# Designing a minibinder against a DIP1984 family protein

The site on this DIP1984 family protein from Actinomycetes poses a mixed chemical problem: its helices present leucines, alanines and a tryptophan among many charged side chains. A binder must cover the nonpolar surface while accommodating the charges around it.

Target sequence: MKLAEALLERADLQKRIEALQSRIVANASYQEGEAPAEDPAELLAECTRALTALERIVTAVNLTNTAVLTPDGRTLTAALARRETLRAEHSMLVRAADAAAGSWGRRQMRSELRQLSALPVKELRTRADEIARELRDLDAAIQRTNWEADLVV

Starting 64-residue binder: RDFLKNMSKKMLKKARQFAYLMYDIFNGEDISAETISEAKEMLKEAKKVFTPEQLAELYEIFFN

Here is the predicted structure of the unmutated complex.
């Protein structure tokens, strides 16, 4: 099984468990003189089997992420962490540059004093563009690795 | 890359849709059951057409 296929199976198990939990709750009690539409004991057993499968696939994905390298020599664990922090830095730089440039100036128009930039807007935007490029390359490397890597058993 | 040159416009559109769908599933926090079901069906069809190595290239081709 490829890592990408395992990631899809993990997502599927998670959604199946959510649906099973809702069906269990809906069938756990009933009014006297009626019966549940579904057997809640059978739903519980199915949910337990799905949770056991989920534990196995989450474990295998995490082991694979530590064992497999992206083309730049990072583990998938490190590459995913790098992508998360780059996304946060990009968002921070864009928001800071927009605030410093007066993109929210309509709220500030109630001030009798001029609004001045306390940050180097052009430099922040240039750095944000560099990060956006790095994110595209990192995303491509992660995706390629997900399809190439075999799941560790 | 060369493996895409002889594909119809319809097949290329499907391959692009599959690449985006799988990206969203891998990176999304709250993906709908309908989206996952669609991805499973598209994966069955994609495996009939593409090798694992070709699947690995799809994202880079369509996003870059």
């Amino acid at each position: 099984m490829k890592l990408a296929e395992a990631l899809l199976e993990r997502a599927d198990l998670q959604k199946r468990i959510e649906a099973l939990q809702s069906r269990i709750v809906a069938n756990a009690s009933y009014q006297e003189g009626e019966a549940p539409a579904e057997d809640p004991a059978e739903l519980l057993a199915e949910c337990t089997r799905a949770l056991t499968a989920l534990e196995r696939i989450v474990t295998a994905v995490n082991l694979t992420n530590t064992a497999v390298l992206t083309p730049d020599g990072r583990t998938l664990t490190a590459a995913l962490a790098r992508r998360e922090t780059l996304r946060a830095e990009h968002s921070m730089l864009v928001r800071a540059a927009d605030a410093a440039a007066g993109s929210w100036g309509r709220r500030q128009m109630r001030s009798e004093l001029r609004q001045l930039s306390a940050l180097p807007v052009k430099e922040l935007r240039t750095r944000a563009d560099e990060i956006a490029r790095e994110l595209r390359d990192l995303d491509a490397a992660i995706q390629r690795t997900n399809w190439e890597a075999d799941l560790v058993v | 890359r060369d493996f895409l040159k002889n594909m119809s416009k319809k097949m290329l559109k499907k391959a692009r849709q599959f690449a985006y769908l799988m990206y969203d599933i891998f990176n999304g926090e709250d993906i709908s059951a309908e989206t996952i079901s669609e991805a499973k069906e598209m994966l069955k069809e994609a495996k009939k057409v593409f090798t694992p190595e070709q699947l690995a290239e799809l994202y880079e081709i369509f996003f870059n």

All structures and binding effects here are computed, not measured. Each variant is built from and compared with the reference, the best design so far. Residues are the binder's unless marked as the target's.

## Variant 1

The predicted outcome of M22E, N27D, L55A and A56V is a large loss of binding. No reliable pose emerges. In the reference, M22 and L55 lie against target W147, and N27 hydrogen-bonds to target R83. Charging one nonpolar contact and shortening another plausibly undermines the tryptophan's cover.

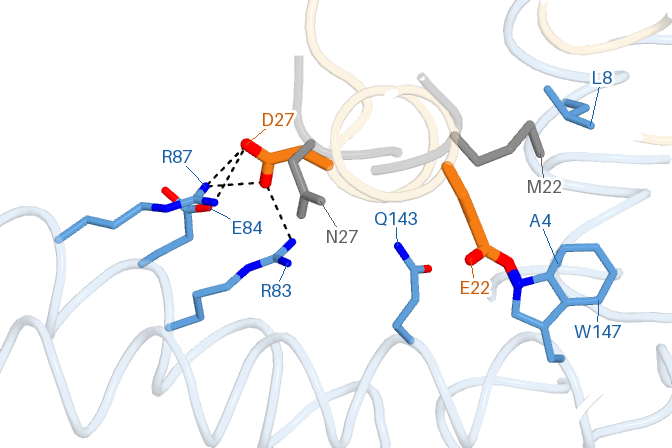
M22E and N27D near target L8, R83 and W147, with old side chains gray, new ones orange and target residues blue. Throughout, dashed lines are the polar contacts of just the one model drawn; the text follows the consensus of the predictions, so the two can differ.

## Variant 2

If we introduce I25N, I36M and E57D, we see much looser predicted binding. The model cannot place this variant confidently. I25 normally rests on target L8, and I36 on target A11, D12 and K15. Polar asparagine seems a poor partner for leucine, though its effect is not isolated.

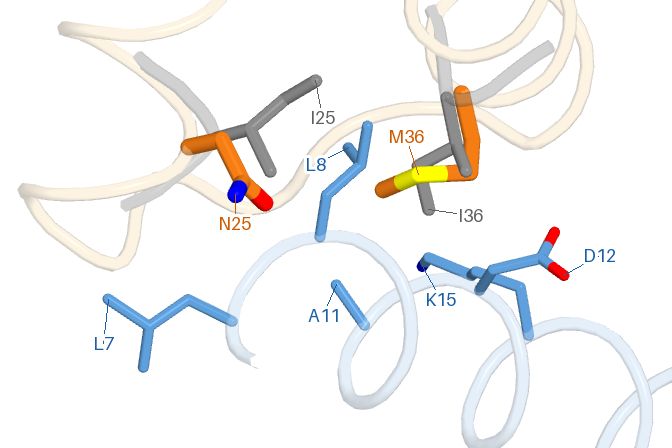
I36M and I25N near target L8, A11, D12 and K15.

## Variant 3

With M22R, A39L, L55I and A56P, computed binding comes out far weaker than for the reference. The pose shifts. Position 22 trades contact with target L8 and W147 for a positive charge near target R83 and R87, and Y23 loses its hydrogen bonds. Repulsion may contribute, as may a proline within helix 4.

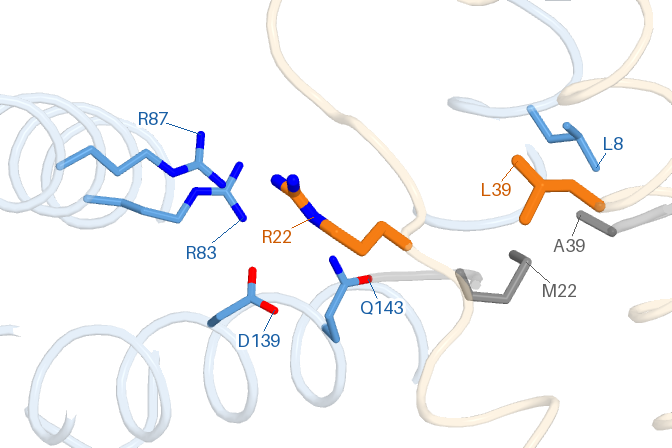
M22R and A39L near target L8, R83 and R87, with the old binder laid onto the new pose.

## Variant 4

A39V and A56K, applied to this binder, yield a looser predicted binder. V39 settles against target L8, and K56 forms a salt bridge with target E148 but gives up alanine's contact with target R144. L55 leaves target W147, and hydrogen bonds from Y23 to target R87 and I31 to target K15 disappear. These losses apparently outweigh the gains.

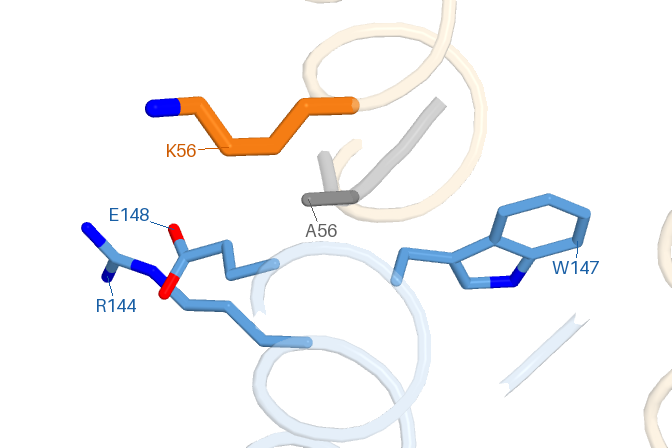
A56K near target R144, W147 and E148.

## Variant 5

Logged N27Q, A39N, L55E and E57R. Predicted affinity: much worse. No dependable pose remains to inspect. L55E puts a carboxylate where leucine meets target W147, and E57R brings positive charge toward target R144. Either could be costly.

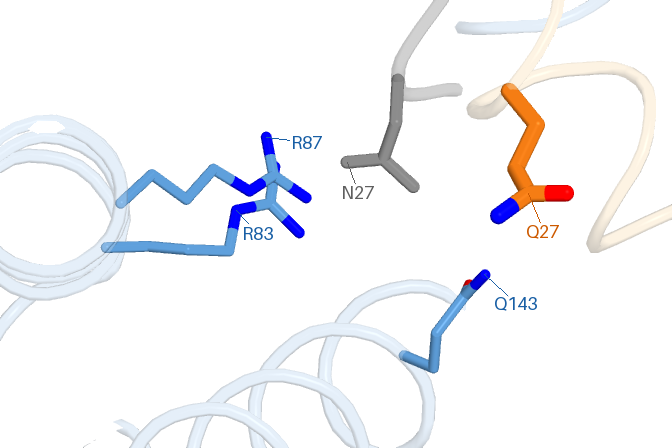
N27Q near target R83, R87 and Q143, with the variant laid onto the reference pose.

## Variant 6

Predicted engagement of the target by the S8T, S37E variant intensifies. The contacts do not explain why: position 8, in a loop, has no lasting target contact before or after, and E37 in helix 3 sits near the like-charged target D12. Both changes enter the reference.

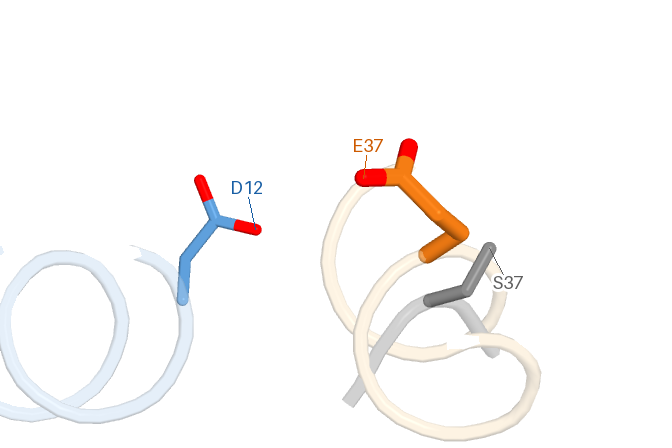
S37E near target D12.

## Variant 7

The predicted outcome of A19L, K48H, E53S and E57D is an improvement. In helix 2, L19 reaches target W147, which alanine did not. In helix 4, S53 gains a hydrogen bond to target E148, and D57 forms a salt bridge with target R144, which glutamate only grazed. H48 makes no steady contact. Added nonpolar cover and polar pairing plausibly offset the loss of Y23's hydrogen bonds. All four changes carry forward.

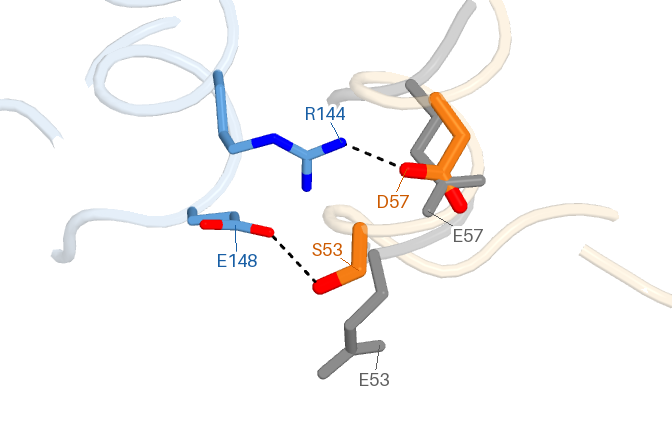
E57D and E53S near target R144 and E148.

## Variant 8

Introducing P52S and E60R gives much looser modelled binding. S52 still touches target K2, as proline did. R60, however, replaces a salt bridge to target R144 with a like-charge encounter, and S53 loses its bond to target E148. The charge reversal is the likelier cause.

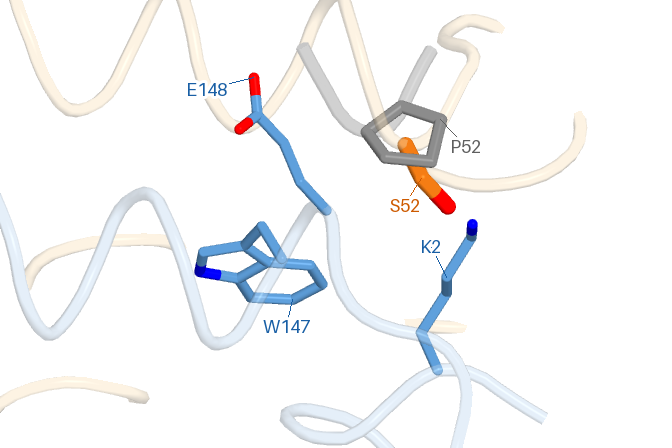
P52S near target K2, W147 and E148.

## Variant 9

With F26H, K47R and D57L, predicted binding comes out far below the reference. H26 keeps phenylalanine's contacts with target A4 and L7 and adds hydrogen bonds to target Q143 and the target A4 backbone. R47 retains the salt bridge to target E5, but L57 loses the one to target R144, and S53's hydrogen bond goes too. New hydrogen bonds may not repay these losses or the cost of a more polar ring.

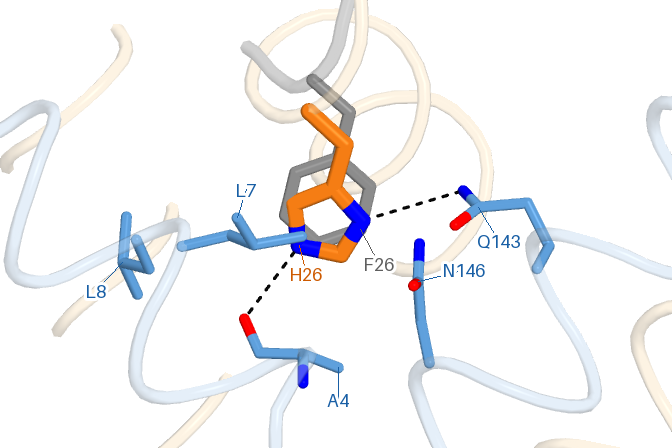
F26H near target A4, L7 and Q143.

## Variant 10

K40M, P52E and L55Q yield a much looser binder in the prediction. Its placement is uncertain. Methionine cannot reproduce K40's salt bridge with target D12, while Q55 offers target W147 a polar amide in place of leucine. Both are plausible liabilities.

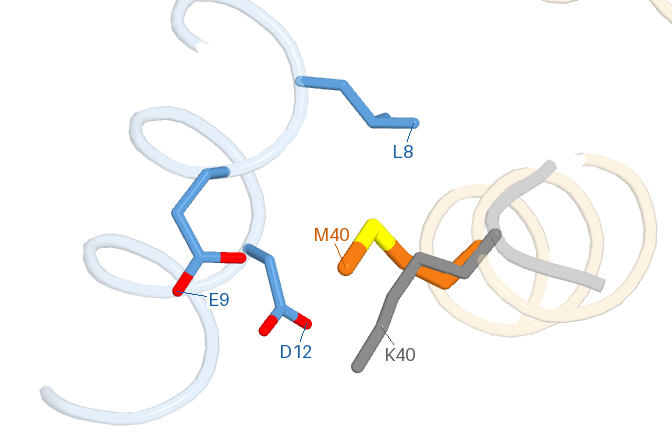
K40M near target L8, E9 and D12.

## Variant 11

Logged E41K, S53E and L55F. Computed affinity: sharply worse. Position 41 stays off the interface, and F55 touches target W147 as leucine did. E53 loses serine's hydrogen bond and only brushes target R144 and E148. An acid may fit poorly beside that glutamate, although phenylalanine's bulk could also matter.

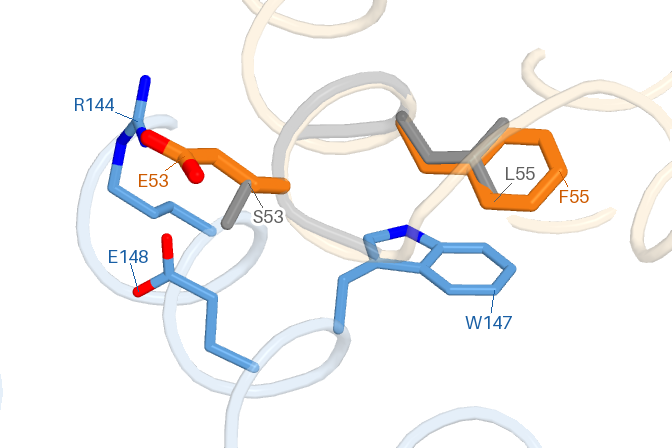
S53E and L55F near target R144, W147 and E148.

## Variant 12

Predicted engagement by the F18L, F26M, I36V, S53E variant wanes steeply. No convincing pose is found. The changes remove the aromatic rings that meet target W147 (F18) and target A4 and L7 (F26), along with the serine that bonds to target E148. Their separate costs are unknown.

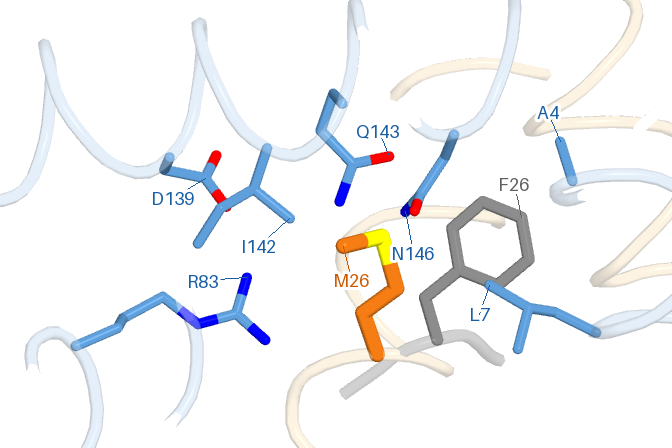
F26M near target A4, L7 and Q143, with the variant laid onto the reference pose.

## Variant 13

The computed outcome of R1D, A33Y, K40L and L43Y is a loss. D1 removes a like-charge encounter with target R144, and Y33 keeps contact with target K15. Y43 hydrogen-bonds to target E5 but leaves target L8. L40 still touches target L8 and D12 but lacks lysine's salt bridge, and K47 loses its bridge to target E5. Weaker charge pairing along helix 3 may be responsible.

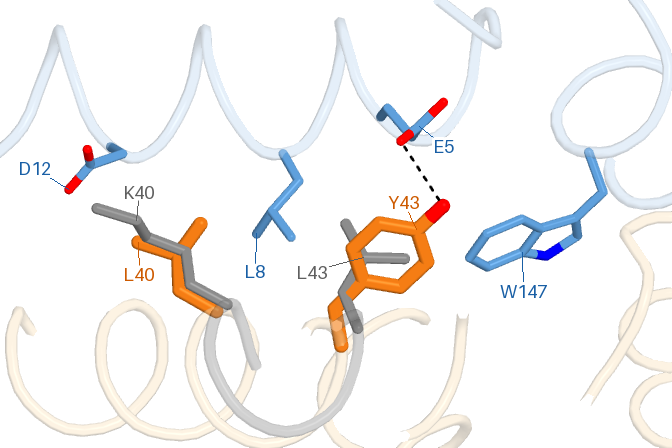
L43Y and K40L near target E5, L8, D12 and W147.

## Variant 14

If we introduce Y20E, I36V and L43Y, we see tighter predicted binding. Position 20 stays off the interface, and the smaller V36 keeps target A11 and D12 while releasing target K15. Y43 preserves leucine's contacts with target E5, L8 and W147. Y23 regains hydrogen bonds to target R87 and D139, which may help.

K47's salt bridge vanishes here too, so that loss alone seems unlikely to explain variant 13, where K40 was also replaced. All three changes join the reference.

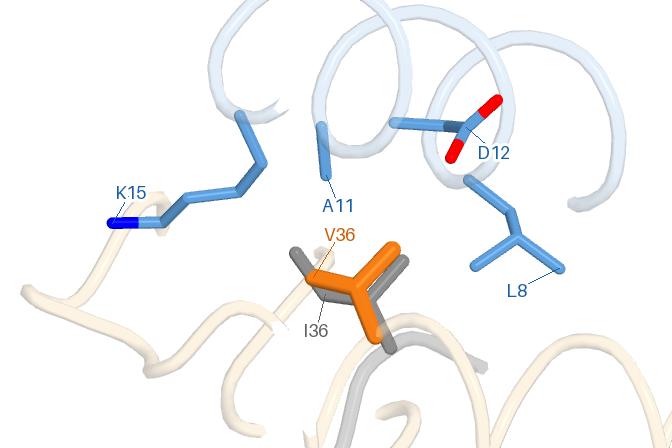
I36V near target A11, D12 and K15.

## Variant 15

With L55F, A56E and E60M, modelled binding comes out far weaker. F55 stays on target W147. Unlike alanine, E56 forms a salt bridge with target R144, but it also approaches the like-charged target E148. M60 cannot pair with target R144, D57 loses its bridge there, and S53's hydrogen bond breaks. The new pair seems a poor exchange for that network.

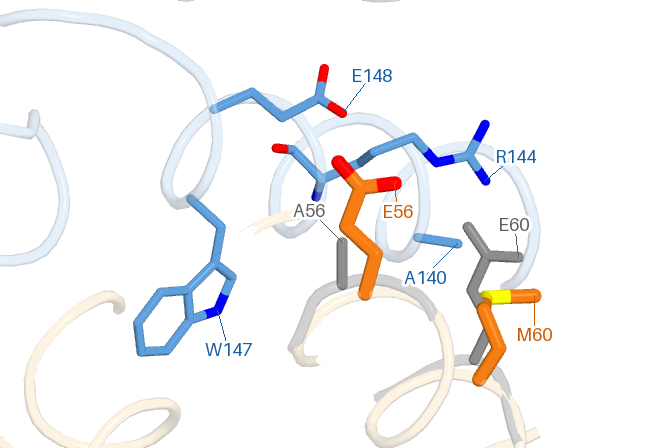
A56E and E60M near target A140, R144 and E148.

## Variant 16

L19W and V36T yield a far looser predicted binder. W19 keeps leucine's contact with target W147 and reaches target Q143, but M22 and F26 both lose target W147, suggesting that the larger ring crowds them out. T36 retains valine's contacts, though it brings a hydroxyl to target A11.

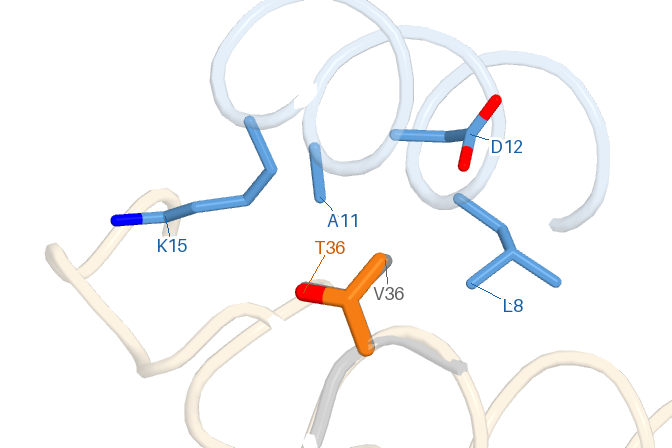
V36T near target A11 and D12.

## What the target wants

The best design is variant 14, with a confidently modelled interface and far better predicted binding than the start. It carries S8T, A19L, Y20E, I36V, S37E, L43Y, K48H, E53S and E57D.

Final sequence: RDFLKNMTKKMLKKARQFLELMYDIFNGEDISAETVEEAKEMYKEAKHVFTPSQLADLYEIFFN

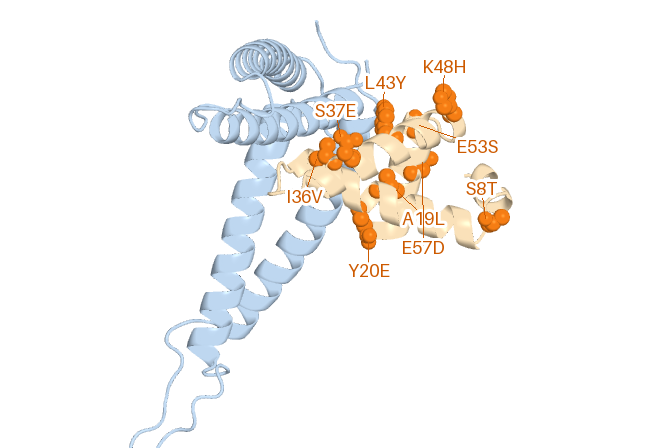
The whole final complex, with the target pale blue, the binder pale orange and side chains that differ from the start as orange spheres.

Because changes always came in groups, preferences at single positions are inferences. The predictions favor nonpolar and aromatic side chains around target W147, supplied by F18, L19, M22, F26, Y43 and L55. M22, I25 and Y43 cover target L8, while valine or isoleucine at 36 meets target A11.

Around this core, they favor matched polar partners: K40 for target D12, D57 and E60 for target R144, and S53 for target E148, with a small residue at 56. Y23, N27 and Y59 supply hydrogen bonds to the patch formed by target R83, R87 and D139.

They disfavor charge at 22, polar side chains at 25, replacing F26 or L55, tryptophan at 19, and positive charge facing target R144. Above all, they favor keeping the nonpolar core and its neighboring charge pairs intact over trading them for an isolated new bond.